# Shaping a minibinder for a Cryptococcaceae nucleic acid-binding protein

The starting design is a helical, 71-residue minibinder that sits against the strands and neighbouring loops of its target, a nucleic acid-binding protein from Cryptococcaceae. All structures and binding outcomes here are computational estimates, and none has been measured.

Target sequence: MFRPSLARTAAPLARAHARSFVSRATFVGRLGTAPEKSTTSAGQPYYKYPLAVSKPPKRDAEGKVILDEGGYPVRADPSWFTIFNFNERAEARIESLVPGSLLYVEANIDTITSPSAAEGSPGTKQYVFREVSHKVLSKPRQE

Starting design: SPPPTESQKLLAKFIKVLARQMGEPPPDEEEMRKLESMSPDEVLEYVKNSEYAPFAEEVREFVRFLRREEQ

This is the structural model for those sequences.
């Protein structure tokens, strides 16, 4: 019988000099809406889609999971992540995604630097999730 | 004991991903070896009786996905 007894130690992101390091995130979540096709200012096509990822269940002041009348954990609202895909070869697979589908998504965590108005200043960094792959685990009407 | 199949390894990794999403400690190496030695039905029972129970549906769907991929 396993009981988690350790406080989770946050590993620092210590990669100032590492080559080939890829910051990778893995998500299990449901597709919110149909993927949206768009273009960059340079004309490059891409897709983006909202992924609903379940949050940890609600816990009481003693750390115990709060249950509903049926004995099931009370759900928190999901966390929403926007997933980007710039791979033109994935177009057919992305366009076939059905809202509500359960997806297993692997993404690189990238930064995009916006231009600064001040000359010589670094731009504003933004984190984006760029899809490496996805698997469709189920669709909403699989019975 | 036989070495784990690819499906068993993927299923154990799936549990590790869910642990991280829940903010739970991930399975350590010994727990991973134990999970990798289980059948899909054993993993589902383990999940139902553990801190991962809120995600039992997702685990069930991943098992179904793995079965489809084996065909």
């Amino acid at each position: 019988m396993f009981r988690p007894s350790l406080a989770r130690t946050a590993a620092p992101l210590a990669r100032a000099h590492a080559r080939s390091f890829v910051s990778r995130a893995t998500f299990v979540g449901r597709l919110g809406t149909a993927p949206e096709k768009s273009t960059t200012s340079a004309g490059q096509p891409y897709y983006k889609y909202p992924l609903a990822v379940s949050k940890p269940p609600k816990r009481d002041a003693e750390g115990k999971v709060i249950l509903d009348e049926g004995g099931y954990p009370v759900r928190a609202d999901p966390s929403w992540f926007t997933i980007f895909n710039f791979n033109e070869r994935a177009e057919a697979r992305i366009e076939s995604l059905v809202p509500g589908s359960l997806l297993y998504v692997e993404a690189n965590i990238d930064t995009i630097t916006s231009p600064s108005a001040a000359e010589g200043s670094p731009g504003t960094k933004q984190y984006v999730f760029r899809e490496v792959s996805h698997k469709v685990l189920s669709k909403p009407r699989q019975e | 004991s036989p070495p784990p199949t690819e499906s068993q390894k993927l299923l154990a990794k799936f549990i590790k991903v869910l642990a991280r999403q829940m903010g739970e400690p991930p399975p350590d190496e010994e727990e991973m070896r134990k999970l990798e030695s289980m059948s899909p039905d054993e993993v589902l029972e383990y999940v139902k009786n553990s801190e991962y129970a809120p995600f039992a549906e997702e685990v069930r769907e991943f098992v179904r996905f793995l079965r489809r991929e084996e065909q």

On the binder's first helix, Phe14 rests against target Val28, Tyr104 and Leu137, while Gln21 hydrogen-bonds to the backbone of target Val28. On its fourth helix, Phe62, Phe65 and Arg68 gather around target Leu137. Throughout, residues belong to the binder unless marked as the target's, and the incumbent is the best design so far.

## Design 1

Do glutamine 21 to lysine and glutamate 61 to aspartate favour or disfavour complex formation?

Result: Strongly disfavoured, in the prediction. Gln21 had its backbone hydrogen bond and touched target Val28 and Val53, while Glu61 lay against target Leu102 and Ser138. The variant cannot be placed reliably. Losing the glutamine amide may matter, though the mutations' effects cannot be separated.

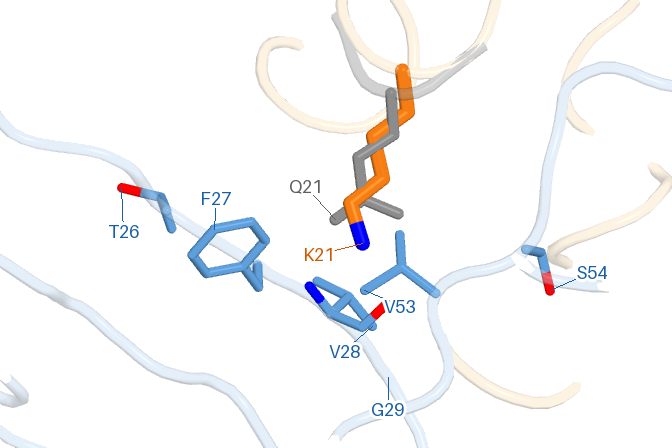
Glutamine 21 (gray) to lysine (orange), overlaid on the starting pose, with target Val28 and Val53 in blue. Throughout, dashed lines are the polar contacts of just the one model drawn; the text goes by what most predictions agree on, which may be fewer bonds.

## Design 2

Do proline 54 to aspartate and phenylalanine 65 to tyrosine make the binder bind better?

Result: Yes, predicted binding goes up, and both mutations carry forward. Loop residue 54 gives up its contacts with target Pro57 and Pro73, while Tyr65 keeps the old ring's partners, target Lys135 and Leu137. The binder shifts, bringing Met22 against target Ser54 and Lys55 as Phe55 leaves that serine. This repositioning may underlie the gain.

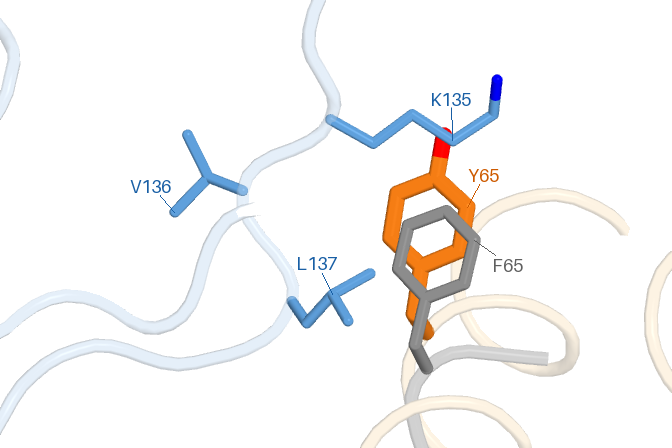
Phenylalanine 65 to tyrosine, beside target Lys135, Val136 and Leu137.

## Design 3

Do glycine 23 to methionine and arginine 68 to tryptophan weaken the interaction?

Result: Yes, the modelled interaction weakens greatly. Met23 settles against target Pro56, which the loop glycine only grazed, but Trp68 loses the arginine's hydrogen bond to the backbone of target Leu137. A rigid ring probably cannot replace that long, flexible donor.

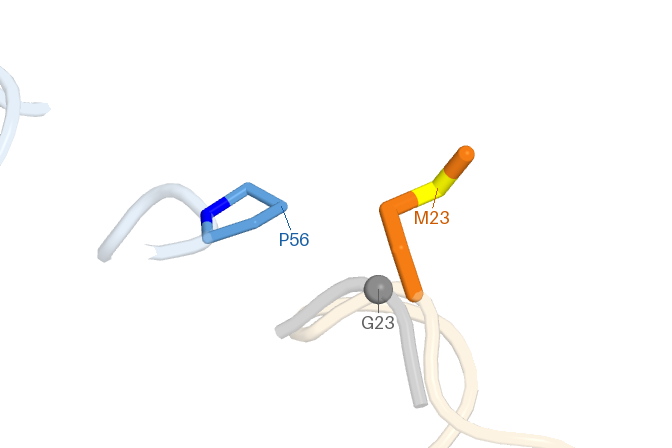
Glycine 23 to methionine, beside target Pro56.

## Design 4

Is complex formation favoured or disfavoured by aspartate 54 to isoleucine and arginine 68 to tryptophan?

Result: Heavily disfavoured, as computed. Ile54 gains contact with target Pro57, and Glu61 picks up polar bonds to target Arg30 and Ser138, yet Trp68 again finds no lasting partner. Two large setbacks sharing this mutation cast suspicion on it.

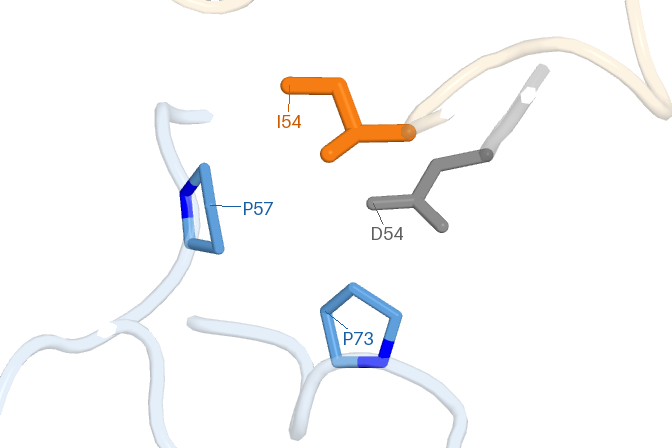
Aspartate 54 to isoleucine, with target Pro57 and Pro73.

## Design 5

Does binding improve with phenylalanine 14 to arginine and glutamine 21 to glutamate?

Result: No, it is predicted to be far worse. The binder sits differently: Arg14 meets target Gly32, Thr33 and Trp80, while Glu21 loses the bond to target Val28 and merely brushes target Gly100. A charge probably suits the phenylalanine's hydrophobic patch poorly.

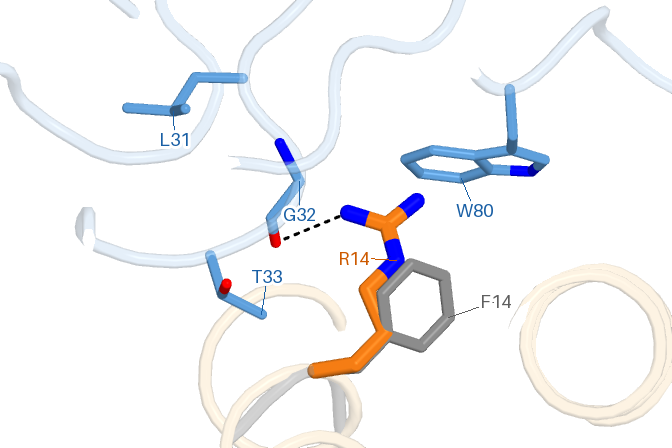
Phenylalanine 14 to arginine, with the incumbent overlaid on the variant's pose near target Gly32, Thr33 and Trp80.

## Design 6

Is the interaction weakened by methionine 22 to tyrosine and glutamate 61 to alanine?

Result: No, it is predicted to tighten, making this the incumbent. First-helix residue 22 trades target Ser54 and Lys55 for target Pro56. Aromatic rings pack well on proline, which may explain the gain. Ala61 only skims the glutamate's former partners, while Asp54 reaches target Pro57 and Phe62 reaches target Tyr104.

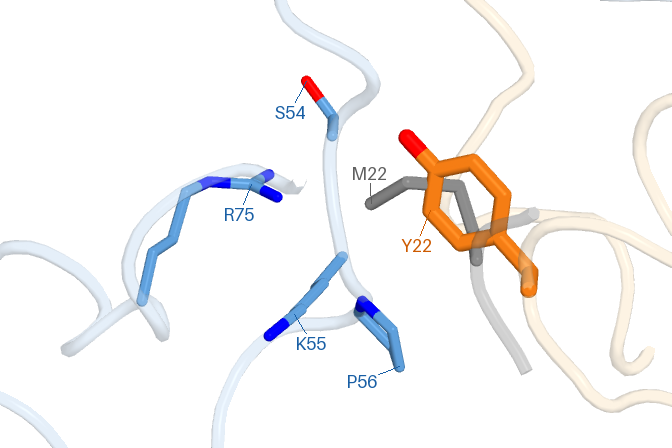
Methionine 22 to tyrosine, beside target Ser54, Lys55 and Pro56.

## Design 7

Do tyrosine 22 to tryptophan and arginine 68 to tyrosine favour or disfavour the complex?

Result: Disfavoured, in the model. Trp22 keeps target Pro56 and adds target Pro57, but Tyr68 forfeits the arginine's hydrogen bonds to the backbone of target Val136 and Leu137. That loss seems to outweigh the extra packing.

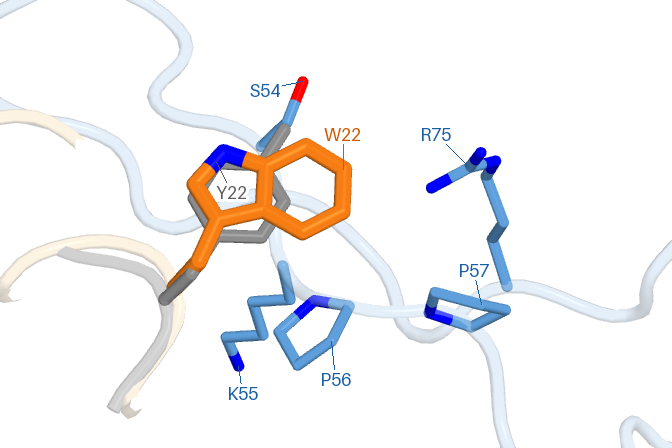
Tyrosine 22 to tryptophan, beside target Pro56 and Pro57.

## Design 8

Do alanine 61 to leucine and tyrosine 65 to serine improve binding?

Result: No, expected binding is worse. Leu61 fills out the contact with target Ser138, but Ser65 scarcely reaches target Lys135 and Leu137, where the ring lay. Neighbours rearrange, with Glu69 gaining a salt bridge to target Lys135 and Glu58 leaving target Leu102. Serine may be too short here, or leucine too bulky at 61.

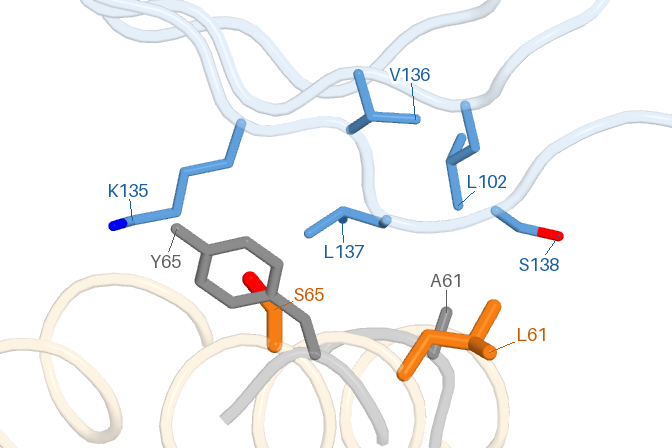
Alanine 61 to leucine and tyrosine 65 to serine, with target Lys135, Leu137 and Ser138.

## Design 9

Do phenylalanine 14 to tryptophan and tyrosine 22 to aspartate weaken the interaction?

Result: Yes, severely, according to the prediction. No dependable pose emerges, so the new contacts are unknown. Tryptophan may crowd the patch around target Val28 where Phe14 fitted, and aspartate has no ring to lay on target Pro56.

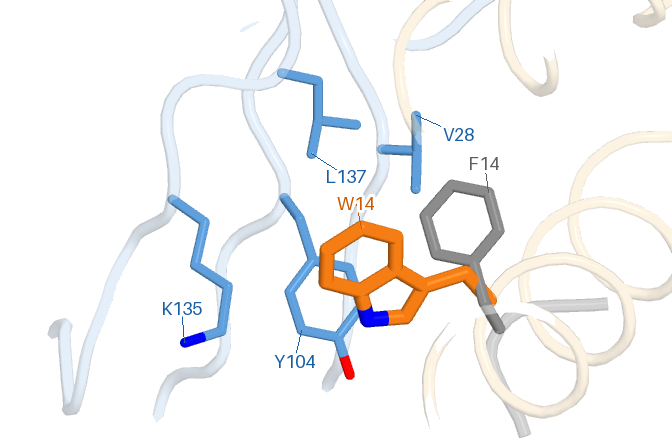
Phenylalanine 14 to tryptophan, with target Val28, Tyr104 and Leu137.

## Design 10

Is the complex favoured or disfavoured by phenylalanine 14 to asparagine and glutamate 58 to methionine?

Result: Strongly disfavoured, as modelled. Phe14 covered the hydrophobic patch and fourth-helix Glu58 touched target Leu102, but the variant's placement is uncertain. A polar amide is plausibly a poor match for that patch.

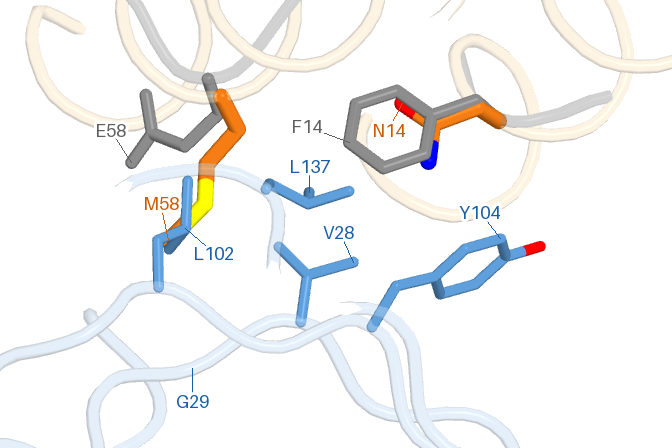
Phenylalanine 14 to asparagine and glutamate 58 to methionine, overlaid on the incumbent's pose by target Val28, Leu102 and Tyr104.

## Design 11

Does the binder bind better with leucine 18 to threonine and glutamate 58 to glycine?

Result: No, predicted binding falls sharply. Leu18 lay against target Val28 and Glu58 against target Leu102, whereas the variant has no convincing docked position. Both replacements are smaller and less suited to helices, so packing and helix stability may suffer together.

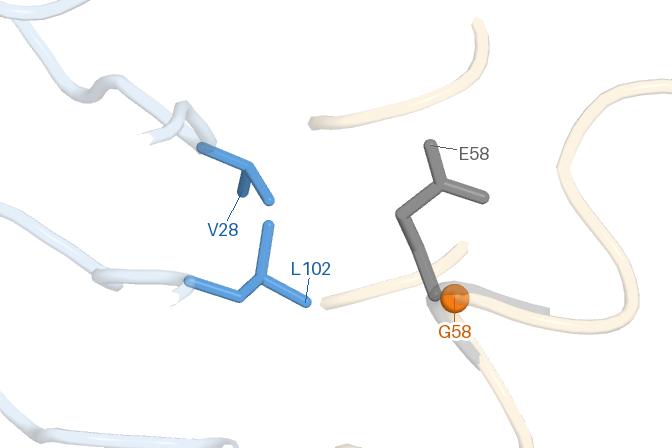
Glutamate 58 to glycine, overlaid on the incumbent's pose by target Val28 and Leu102.

## Design 12

Do phenylalanine 62 to arginine and tyrosine 65 to asparagine loosen the interaction?

Result: Yes, the computed interaction is much weaker. Both rings leaned on target Leu137, and without them the binding arrangement is unresolved. Putting a charge at 62, against hydrophobic surface, is a likely cost.

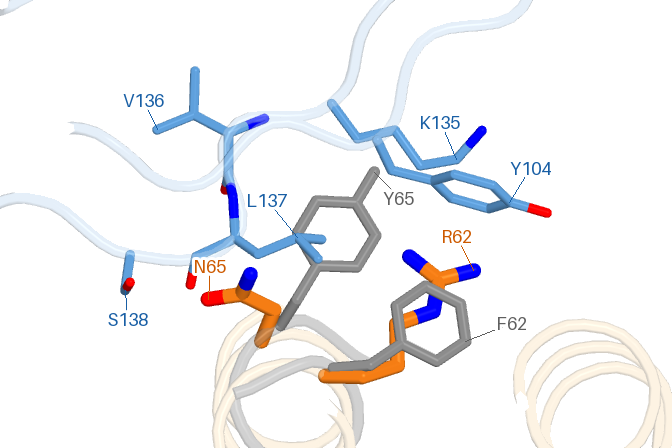
Phenylalanine 62 to arginine and tyrosine 65 to asparagine, overlaid on the incumbent's pose by target Tyr104 and Leu137.

## Design 13

Do phenylalanine 14 to alanine and phenylalanine 62 to methionine favour or disfavour complex formation?

Result: Favoured, in the prediction, and this becomes the incumbent. Ala14 retains only target Leu137 of the ring's partners. Met62 keeps that leucine too and exchanges target Tyr104 for target Leu102. The binder shifts, and Leu10 arrives on target Tyr104, Lys135 and Leu137, though Arg68 loses its bond to target Val136. Smaller nonpolar side chains may let the helices resettle while keeping the patch covered.

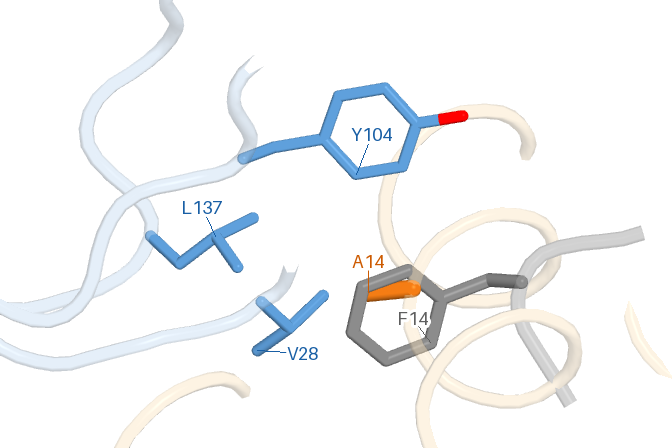
Phenylalanine 14 to alanine, with target Val28, Tyr104 and Leu137.

## Design 14

Do lysine 13 to tyrosine and glutamine 21 to threonine strengthen binding?

Result: No, modelled binding is far worse. Lys13 lay along target Tyr104, and Gln21 bonded to the backbone of target Val28. The variant gives no trustworthy pose, but threonine is probably too short to make that bond.

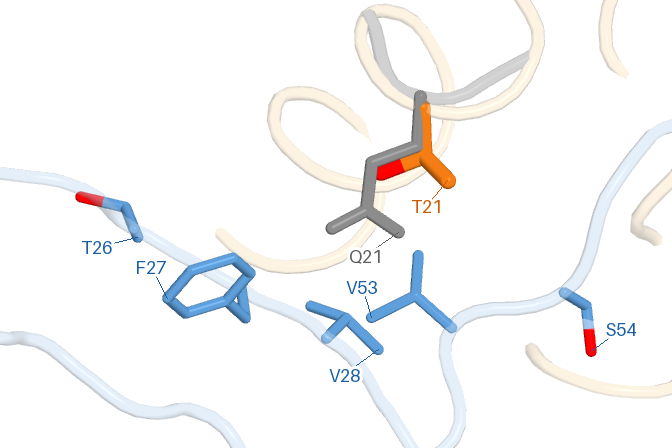
Glutamine 21 to threonine, overlaid on the incumbent's pose by target Val28 and Val53.

## Design 15

Is the interaction weakened by methionine 62 to isoleucine and tyrosine 65 to asparagine?

Result: No, it is predicted to be essentially unaffected, and the incumbent stays. Ile62 keeps target Leu102 and Leu137. Asn65 loses the tyrosine's contacts with target Val136 and Lys139 but hydrogen-bonds to the backbone of target Leu137, perhaps compensating. This points towards Arg62 as the trouble in design 12, although the surrounding sequence differs.

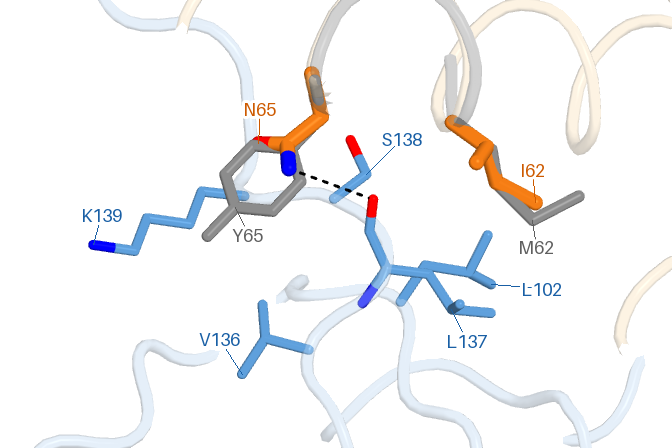
Methionine 62 to isoleucine and tyrosine 65 to asparagine, with target Leu102, Leu137 and Ser138.

## Design 16

Is complex formation favoured or disfavoured by lysine 13 to valine and methionine 62 to tyrosine?

Result: Neither; computed binding is about the same, so the incumbent stands. Val13 touches target Tyr104 as lysine did, suggesting that the charge is dispensable. Tyr62 keeps target Leu137 but lets go of target Leu102, and Ala14 and Val17 lose some packing. The contacts do not explain why this costs so little.

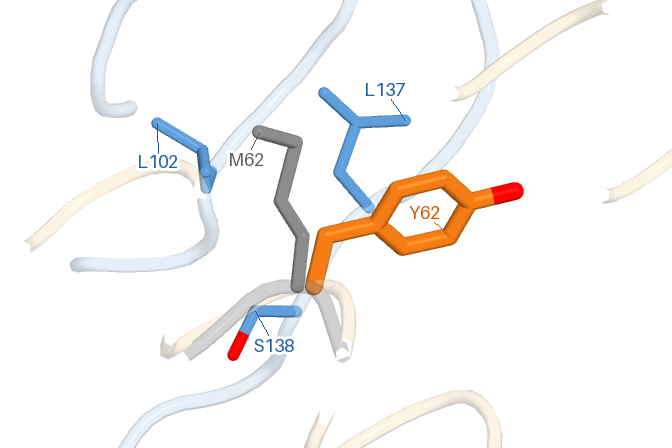
Methionine 62 to tyrosine, with target Leu102, Leu137 and Ser138.

## What does this target want from a binder?

The best overall is design 13, with a confidently modelled interface and far better predicted binding than the start. It carries Ala14, Tyr22, Asp54, Ala61, Met62 and Tyr65.

Final design: SPPPTESQKLLAKAIKVLARQYGEPPPDEEEMRKLESMSPDEVLEYVKNSEYADFAEEVRAMVRYLRREEQ

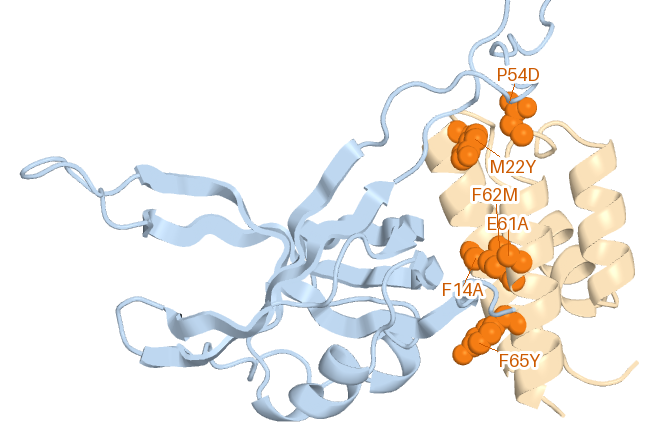
The final complex, with the target pale blue, the binder pale orange and the mutated side chains as orange spheres.

Mutations came in pairs, so preferences at single positions are inferences. The predictions favour nonpolar cover over target Val28, Leu102, Tyr104 and Leu137, supplied by Leu10, Ala14, Val17, Leu18 and Met62. Fit appears to matter more than bulk: alanine serves at 14 alongside Met62, and 62 also tolerates isoleucine or tyrosine.

Around that core, they favour Gln21 bonding to the target backbone, a ring at 22 against target Pro56, and Glu58 against target Leu102. Asp54 ends up in a salt bridge with target Arg59, and position 65 can use either tyrosine's packing or asparagine's hydrogen bond.

The predictions argue against arginine, asparagine or tryptophan at 14, arginine at 62, aspartate at 22, and replacing Gln21, Leu18 or Glu58 in the ways tried. Aromatic replacements for Arg68 also accompany weaker predicted binding each time, although that arginine is not among the final design's steady contacts.